# Nanobody design against an EthD family reductase

The target is a bacterial reductase of the EthD family, and the sequence used may be one domain of it: MYKVIFMLKFRKDITPDYARKEWLGSHGALALTIPGLRRYVQNHWMAPAEGHEQVYDGSLELFFDSEEAFKTSFASPEGTAMLKDDLRLFDRSMTPAYVGGVVEEHVMLEGNIHAGTKEVYV

Its binding site centres on a helix that mixes small residues with exposed leucines. The starting binder is a nanobody: EVQLVESGGGLVQPGGSLRLSCAASGGTSSDILMGWFRQAPGKEREFVAAIILSIGGPAYADSVKGRFTISADNSKNTAYLQMNSLKPEDTAVYYCAKRTRDGNDDWGQGTLVTVSS

Folding the sequences together gives this model.
């Protein structure tokens, strides 16, 4: 398994509500078409605590079978279209191509979430 | 086991319209995306349109924007592709595809669309 994490900043010339709707909607649909994608998680962040500046608006987690699968996927026609659509929503000066690949994932506590739908901060 | 059944293909003149349907039998709540891909003779399969079933938010290939519309009826587990202003370059076998929350892809057998004078 190969996991990639991105930090995302919305463009300043669009509203956050519009950006979140489009990210979840049409951009999400486009992202879900890329080959070899095993899991796709959008983390839409809450407003920061009072007195703190929000640097990023969210994060993104992508899962592939391998680094080679990730590279092949992003080089595909679908991957290119997804990356082109980033320019509609995200400030690319704040958002690198990706933050990094995950070498190891350690689940230190599995947990049990039964009290309905909960948002989990990452 | 999920089965995707496409219908609505056929022969149409340039500028005409067709409506494709894709019904998913045995679909589950884990279904997240339905979409359409097409493959013309001698070419690789290409993305046409997709929609997230729970929220909408359709996406389109640049070549079909403004001419094609994807929609879904979640109660029938069915996606539709309305194709207007058809061109000869739209001639292809159109495949319905579905992706589950687990990342599994299911494909239909395809329906032929021919746009020709």

Residues are numbered sequentially along each chain, not by an antibody scheme. All structures and effects here are computational, so each verdict rests on a modelled interface and not on an assay.

At the start, binder Ile32 and Leu33 in CDR1, Ile52, Ile55 and Ala59 in CDR2, and framework Phe47 cover the target helix from Leu24 to Thr33. Binder Gly57 in CDR2 and Arg99 in CDR3 hydrogen-bond to its backbone, and binder Asp62 forms a salt bridge with target Lys84. Each trial is made on the best design so far, called the template, and compared with it.

Trial 1. A59D puts a carboxylate in place of the binder methyl group that rests on target Ala29 and Leu30. The mutation is predicted to be very damaging, and the template is unchanged. No reliable binding pose emerges, probably because aspartate gives up water against these nonpolar residues without finding a partner for its charge.

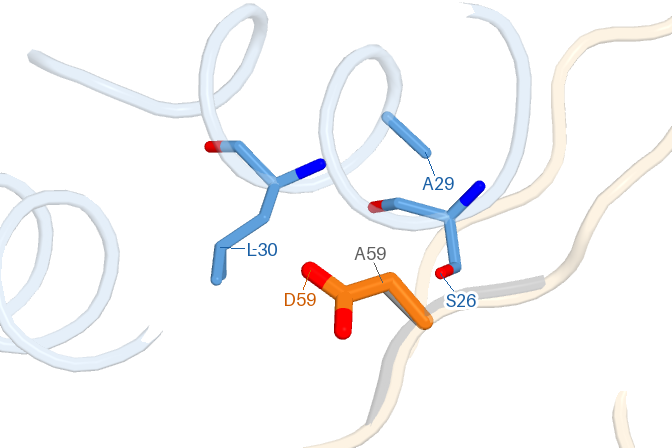
A59D, laid onto the template's pose, is shown near target Ser26, Ala29 and Leu30, with the old side chain gray, the new one orange and the target's residues blue. Throughout, dashed lines are the polar contacts of just the one model drawn; the text follows the consensus of the predictions, so the two can differ.

Trial 2. P58Y/A59Q enlarges neighbouring CDR2 residues: Pro58, which grazes target Ser26, and Ala59, which lies on target Ala29 and Leu30. The result is a predicted loss, and the pair is dropped. The binder's placement becomes uncertain. Glutamine may be too large and polar for the alanine's space, though the tyrosine could also be responsible.

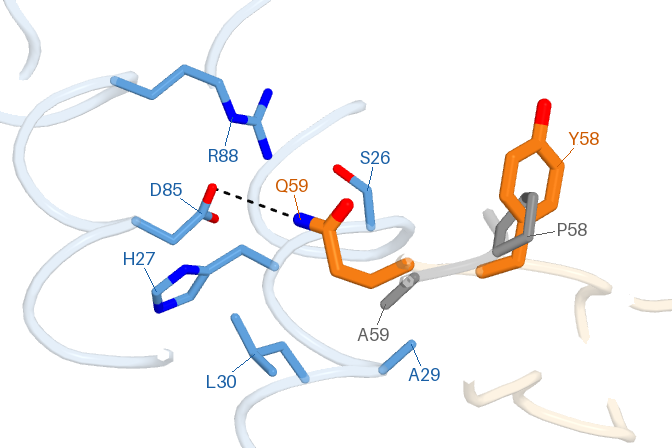
P58Y/A59Q is shown with target Ser26, His27, Ala29, Leu30, Asp85 and Arg88.

Trial 3. L33K swaps the CDR1 leucine lying against target Ala29 and Leu32 for lysine. This is expected to hurt badly and is not kept. The variant has no dependable pose. Lysine likely brings a charge into a patch better served by a branched hydrocarbon.

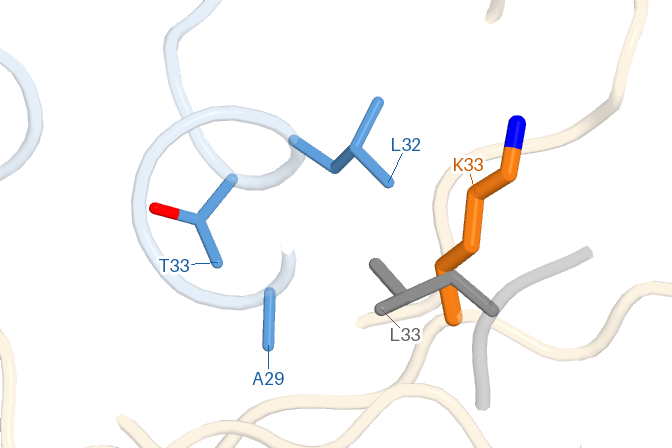
L33K is shown beside target Ala29, Leu32 and Thr33.

Trial 4. I52A/R99S shortens binder Ile52, which covers target Gly28, Ala29 and Leu32, and binder Arg99, which hydrogen-bonds to the backbone of target Leu32. The predicted loss is large, so the template stands. The complex cannot be modelled with confidence. Removing both nonpolar bulk and a long hydrogen-bond donor is a plausible cause, but their shares cannot be separated.

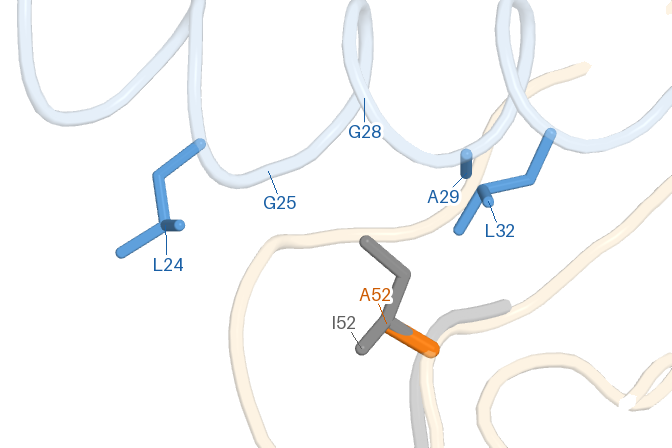
I52A is overlaid on the template's pose with target Leu24, Gly25, Gly28, Ala29 and Leu32.

Trial 5. P58A replaces the CDR2 proline that only brushes target Ser26. It is predicted to be highly advantageous, and this variant becomes the template. Ala58 makes faint contact with target Gly25, Ser26 and Ala29, while the backbone hydrogen bond between binder Gly57 and target Ser26 disappears. These contacts do not explain the gain. Removing proline's ring may let the loop settle more comfortably against the helix.

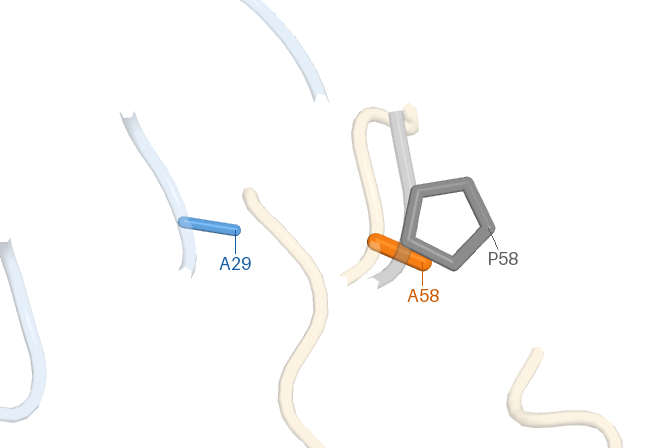
P58A is shown next to target Ala29.

Trial 6. I32V/G57D/R101K/G103S alters every CDR. In the template, binder Ile32 contacts target Leu32 and Val122, and binder Arg101 lies against target Tyr121. Binder Gly57 skims target Gly25, Ser26 and Ala29, as Gly103 does target Arg38. The set is predicted to be tolerated, with no clear change, and is not carried forward. Val32 keeps only target Leu32 and Lys101 has no steady partner, while Asp57 meets target Gly25 and Ser103 gains packing and a backbone hydrogen bond with target Arg38. Binder Leu33 and Ile52 lose target Ala29 and Gly28, respectively. The gains and losses may simply cancel.

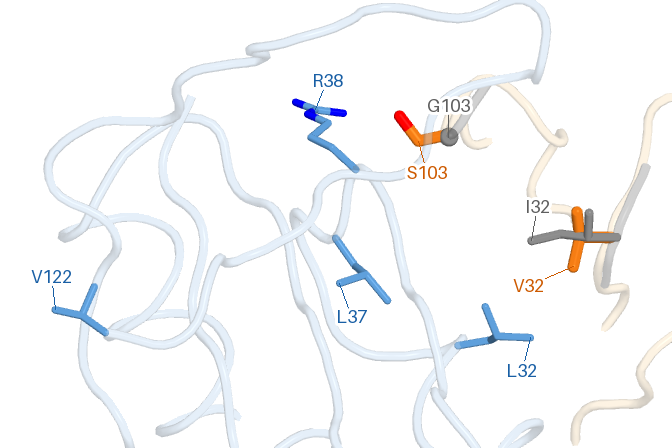
I32V and G103S are shown with target Leu32, Leu37, Arg38 and Val122.

Trial 7. I52L/S54P changes binder Ile52, seated on target Gly28, Ala29 and Leu32, and binder Ser54, in light contact with target Tyr121 and Val122. The pair is predicted to be harmful and is set aside. Leu52 sits on target Gly25 and Ala29, Pro54 has no lasting contact, and binder Arg99 loses a hydrogen bond that the template makes to the backbone of target Ile34. Moving the side chain's branch point may spoil the fit, although proline could also distort the loop.

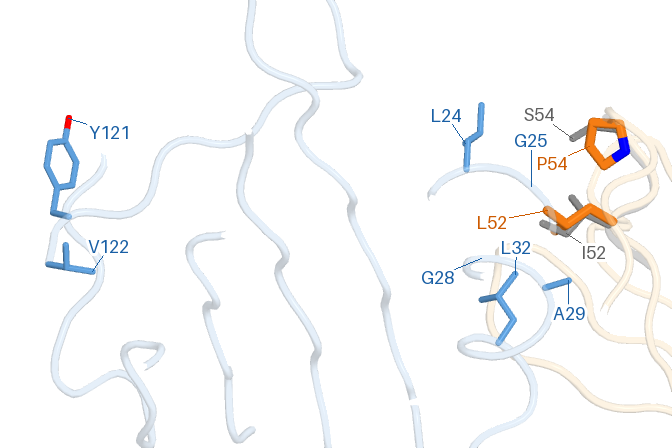
I52L/S54P is shown with target Leu24, Gly25, Gly28, Ala29, Leu32, Tyr121 and Val122.

Trial 8. I32V/I52F/A59E/R99I replaces binder Ile32 (on target Leu32 and Val122), Ile52 (on target Gly28, Ala29 and Leu32), Ala59 (on target Ala29 and Leu30) and Arg99 (bonded to the backbone of target Leu32 and Ile34). A large predicted loss follows, and none of the mutations is kept. There is no trustworthy pose to inspect. An acid at binder position 59 recalls trial 1, but the bulky phenylalanine or the missing arginine could matter as much.

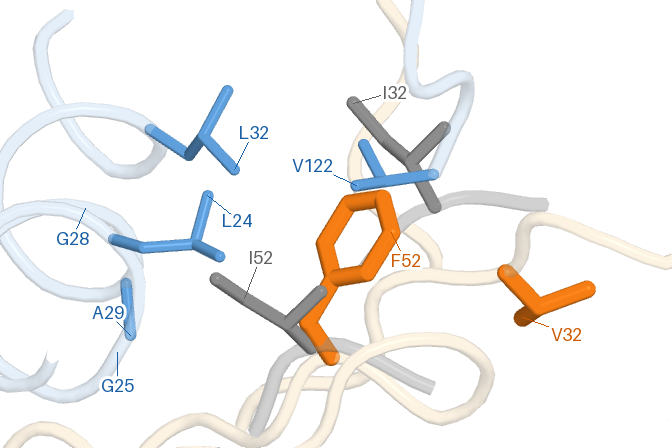
I32V and I52F are overlaid on the template's pose with target Leu24, Gly25, Gly28, Ala29, Leu32 and Val122.

Trial 9. I32M/I52V/G57Y/R99N again replaces binder Ile32, Ile52 and Arg99, which all meet target Leu32, and adds a ring at binder Gly57, which skims target Gly25, Ser26 and Ala29. The combination is predicted to be severely damaging, leaving the template as it is. The binder finds no convincing position. Altered packing, crowding by tyrosine and the shorter reach of asparagine are all possible causes.

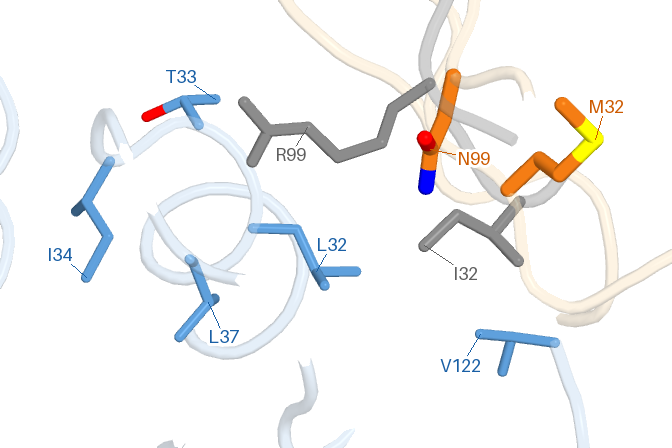
I32M and R99N are overlaid on the template's pose with target Leu32, Thr33, Ile34, Leu37 and Val122.

Trial 10. L33Y/S54M enlarges binder Leu33, which rests on target Ala29, Leu32 and Thr33, and binder Ser54, at the edge of target Tyr121 and Val122. It is expected to hurt greatly and is discarded. With the pose uncertain, the cause is unclear. Tyrosine may not fit where leucine meets the helix, but the methionine is not tested separately.

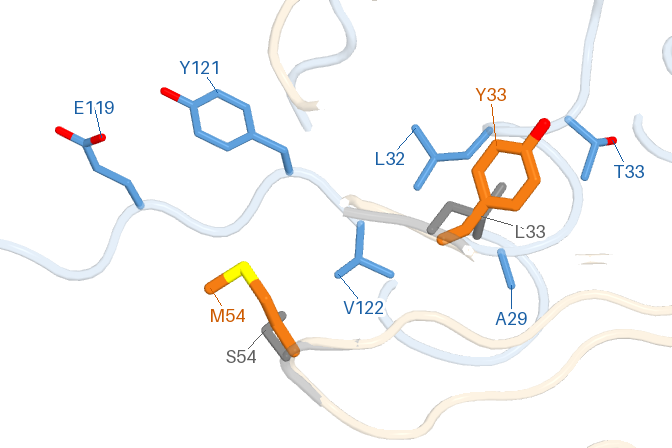
L33Y/S54M is shown with target Ala29, Leu32, Thr33, Glu119, Tyr121 and Val122.

Trial 11. I55R puts arginine in place of the CDR2 isoleucine that touches target Leu24. This is a predicted loss, so isoleucine stays. Arg55 still reaches target Leu24, and the contacts alone do not explain the difference. A compact hydrophobic side chain probably partners leucine better than a flexible, charged one.

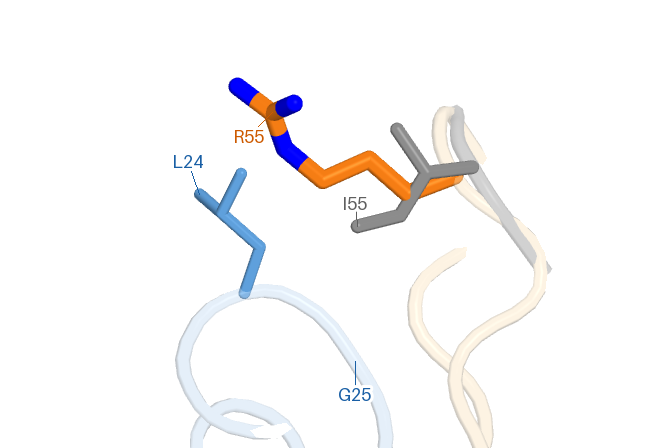
I55R is shown beside target Leu24 and Gly25.

Trial 12. R99N changes only the CDR3 arginine that hydrogen-bonds to the backbone of target Leu32 and Ile34. The mutation is predicted to be very harmful and is rejected. No well-defined complex results. Asparagine can also donate hydrogen bonds, but it likely lacks the length and charge that suit arginine to these backbone carbonyls.

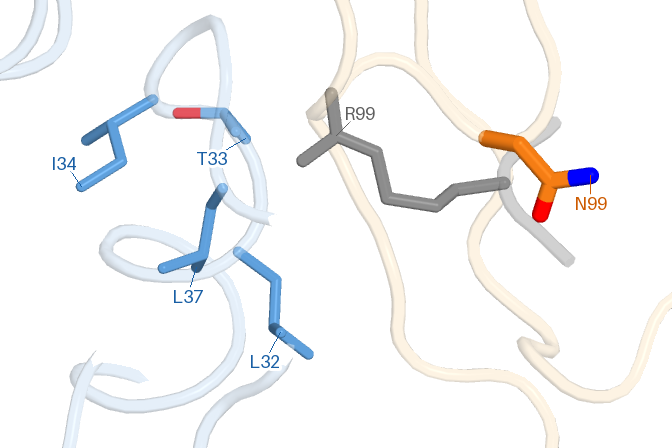
R99N is shown with target Leu32, Thr33, Ile34 and Leu37.

Trial 13. S30R/N104D adds charges at binder Ser30 in CDR1 and Asn104 in CDR3, neither of which has a steady target contact. The pair is predicted to be helpful and joins the template. Asp104 forms a salt bridge with Arg38 on a target strand, while Arg30 has no regular partner. The charge pair is the likelier reason, though neither mutation is tried alone.

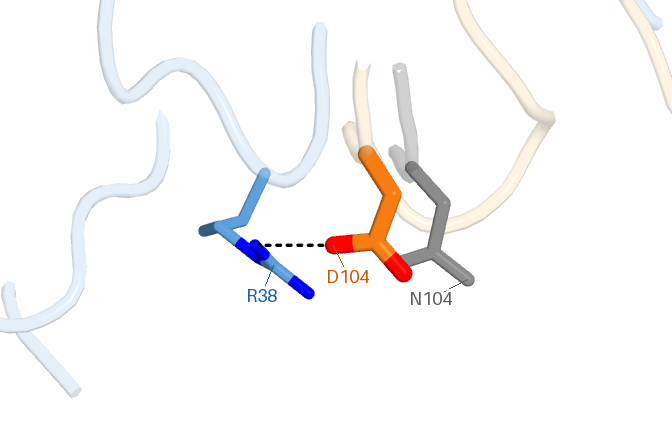
N104D is shown with target Arg38.

Trial 14. D31T/T100S/D102N/D105Y removes acidic side chains from CDR1 and CDR3 and trims a threonine. Of the old residues, only Asp102 holds the target steadily, through a backbone hydrogen bond to its Arg38. The outcome is a predicted gain, and the whole set enters the template. Asn102 now just grazes target Arg38, Tyr105 brushes target Leu32 and Thr33, and Thr31 and Ser100 make no stable contact. Elsewhere, binder Arg30 and Arg99 gain hydrogen bonds to the backbone of target Val122 and Leu37, respectively, and binder Ala59 loses target Ala29. The benefit may be indirect, with fewer nearby acids leaving the arginines freer to engage the target, but no single mutation can be credited.

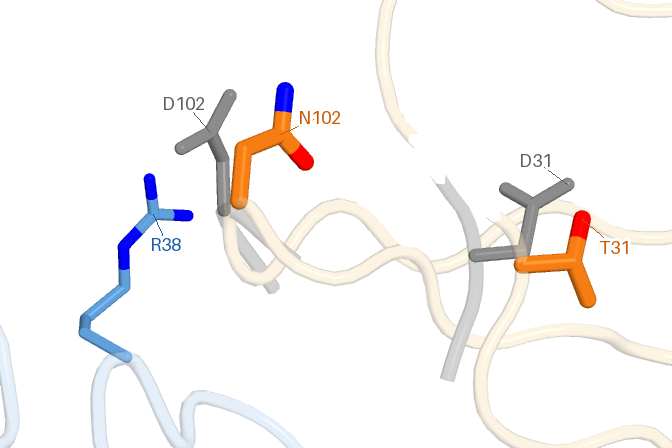
D31T and D102N are shown with target Arg38.

Trial 15. R99L substitutes leucine for the binder arginine, which now bonds to the backbone of target Leu32, Ile34 and Leu37 and also leans on that last residue. It is predicted to be strongly damaging, and arginine is retained. The binder can no longer be placed reliably. Leucine offers nonpolar surface, but its side chain cannot hydrogen-bond, which probably accounts for the loss.

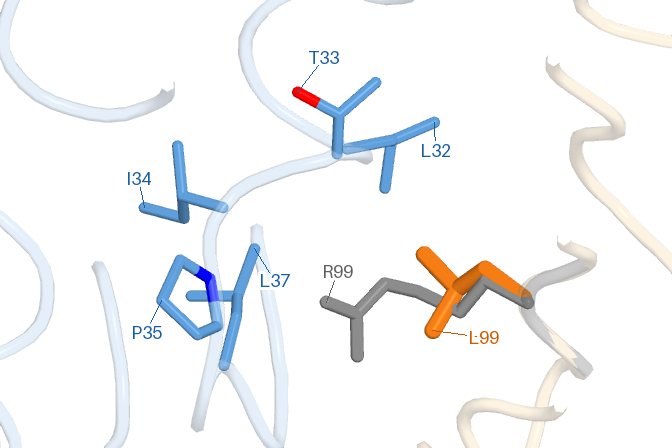
R99L is overlaid on the template's pose with target Leu32, Thr33, Ile34, Pro35 and Leu37.

Trial 16. I52L/G103S changes binder Ile52, now against target Gly28, Ala29, Leu32 and Val122, and binder Gly103, which lightly touches target Leu37 and Arg38. The pair is expected to hurt and is not adopted. Leu52 again shifts to target Gly25 and Ala29, and Ser103 has no steady contact. Binder Phe47, Ala59 and Asp104 gain contacts with target Glu78, Ala29 and Arg38, respectively. However, binder Ile32 leaves target Leu32, and binder Arg30 and Arg99 lose their bonds to target Val122 and Ile34. The resemblance to trial 7 points to the leucine, without isolating it.

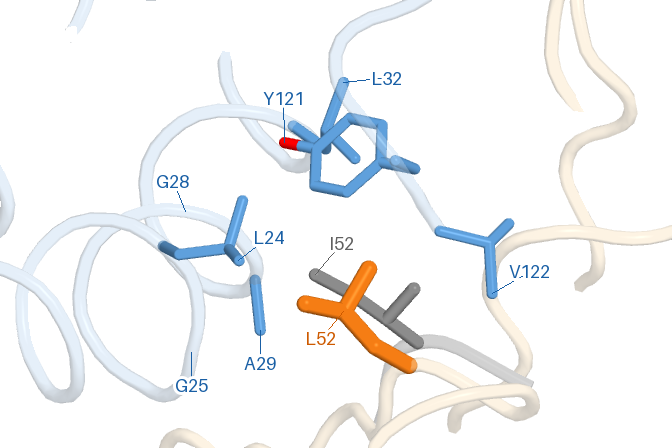
I52L is shown with target Leu24, Gly25, Gly28, Ala29, Leu32, Tyr121 and Val122.

Trial 17. R99V places a short, branched side chain where binder Arg99 reaches the backbone of target Leu32, Ile34 and Leu37. The predicted loss is large, and the template is unchanged. No credible pose remains, most likely because valine has neither the reach nor the hydrogen-bond donors of arginine.

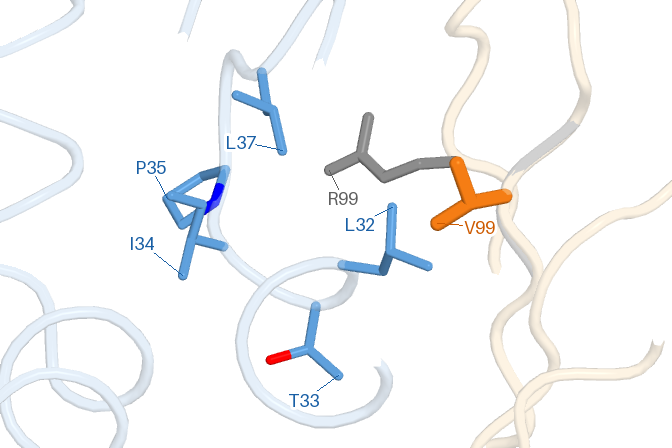
R99V is overlaid on the template's pose with target Leu32, Thr33, Ile34, Pro35 and Leu37.

The best design is the template from trial 14, which carries S30R/D31T/P58A/T100S/D102N/N104D/D105Y. Its interface is modelled with confidence and represents a large predicted gain over the start.

Final sequence: EVQLVESGGGLVQPGGSLRLSCAASGGTSRTILMGWFRQAPGKEREFVAAIILSIGGAAYADSVKGRFTISADNSKNTAYLQMNSLKPEDTAVYYCAKRSRNGDYDWGQGTLVTVSS

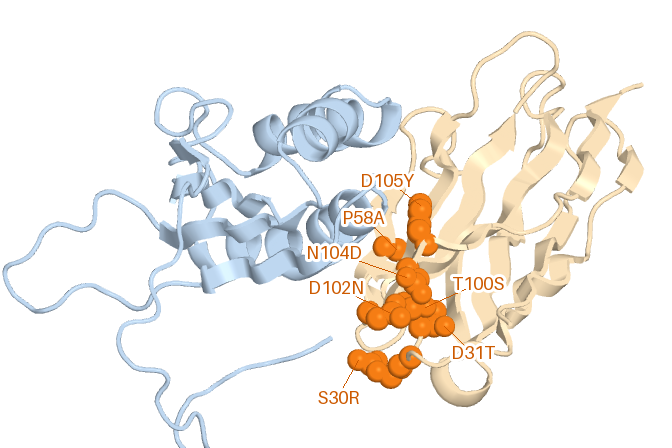
The whole final complex is shown with the target pale blue, the binder pale orange and the side chains that differ from the start as orange spheres.

For this target, the predictions favor a closely fitted hydrophobic surface over the helix, together with arginine at binder position 99. That arginine bonds to the backbone of target Leu32, Ile34 and Leu37, and asparagine, leucine or valine in its place is each a large predicted loss. The hydrophobic surface comes from binder Ile32, Leu33 and Ile52 around target Leu32, binder Ile55 on target Leu24, and binder Phe47 and the small Ala59 on target Leu30. In the framework, Phe37 meets target Glu78 and Asp62 pairs with target Lys84.

The predicted gains come from positions around this core. Alanine is strongly favored over proline at binder position 58. Binder Arg30 and Asp104 are favored as a pair, as is the trial 14 set as a whole, although the salt bridge to target Arg38 is not a steady feature of the final model. The predictions argue against replacing binder Arg99, putting a positive charge at binder position 33 or 55, or putting an acid at 59. They also favor keeping binder Ile52, with less certainty, since every variant that replaces it fares worse but also carries other mutations.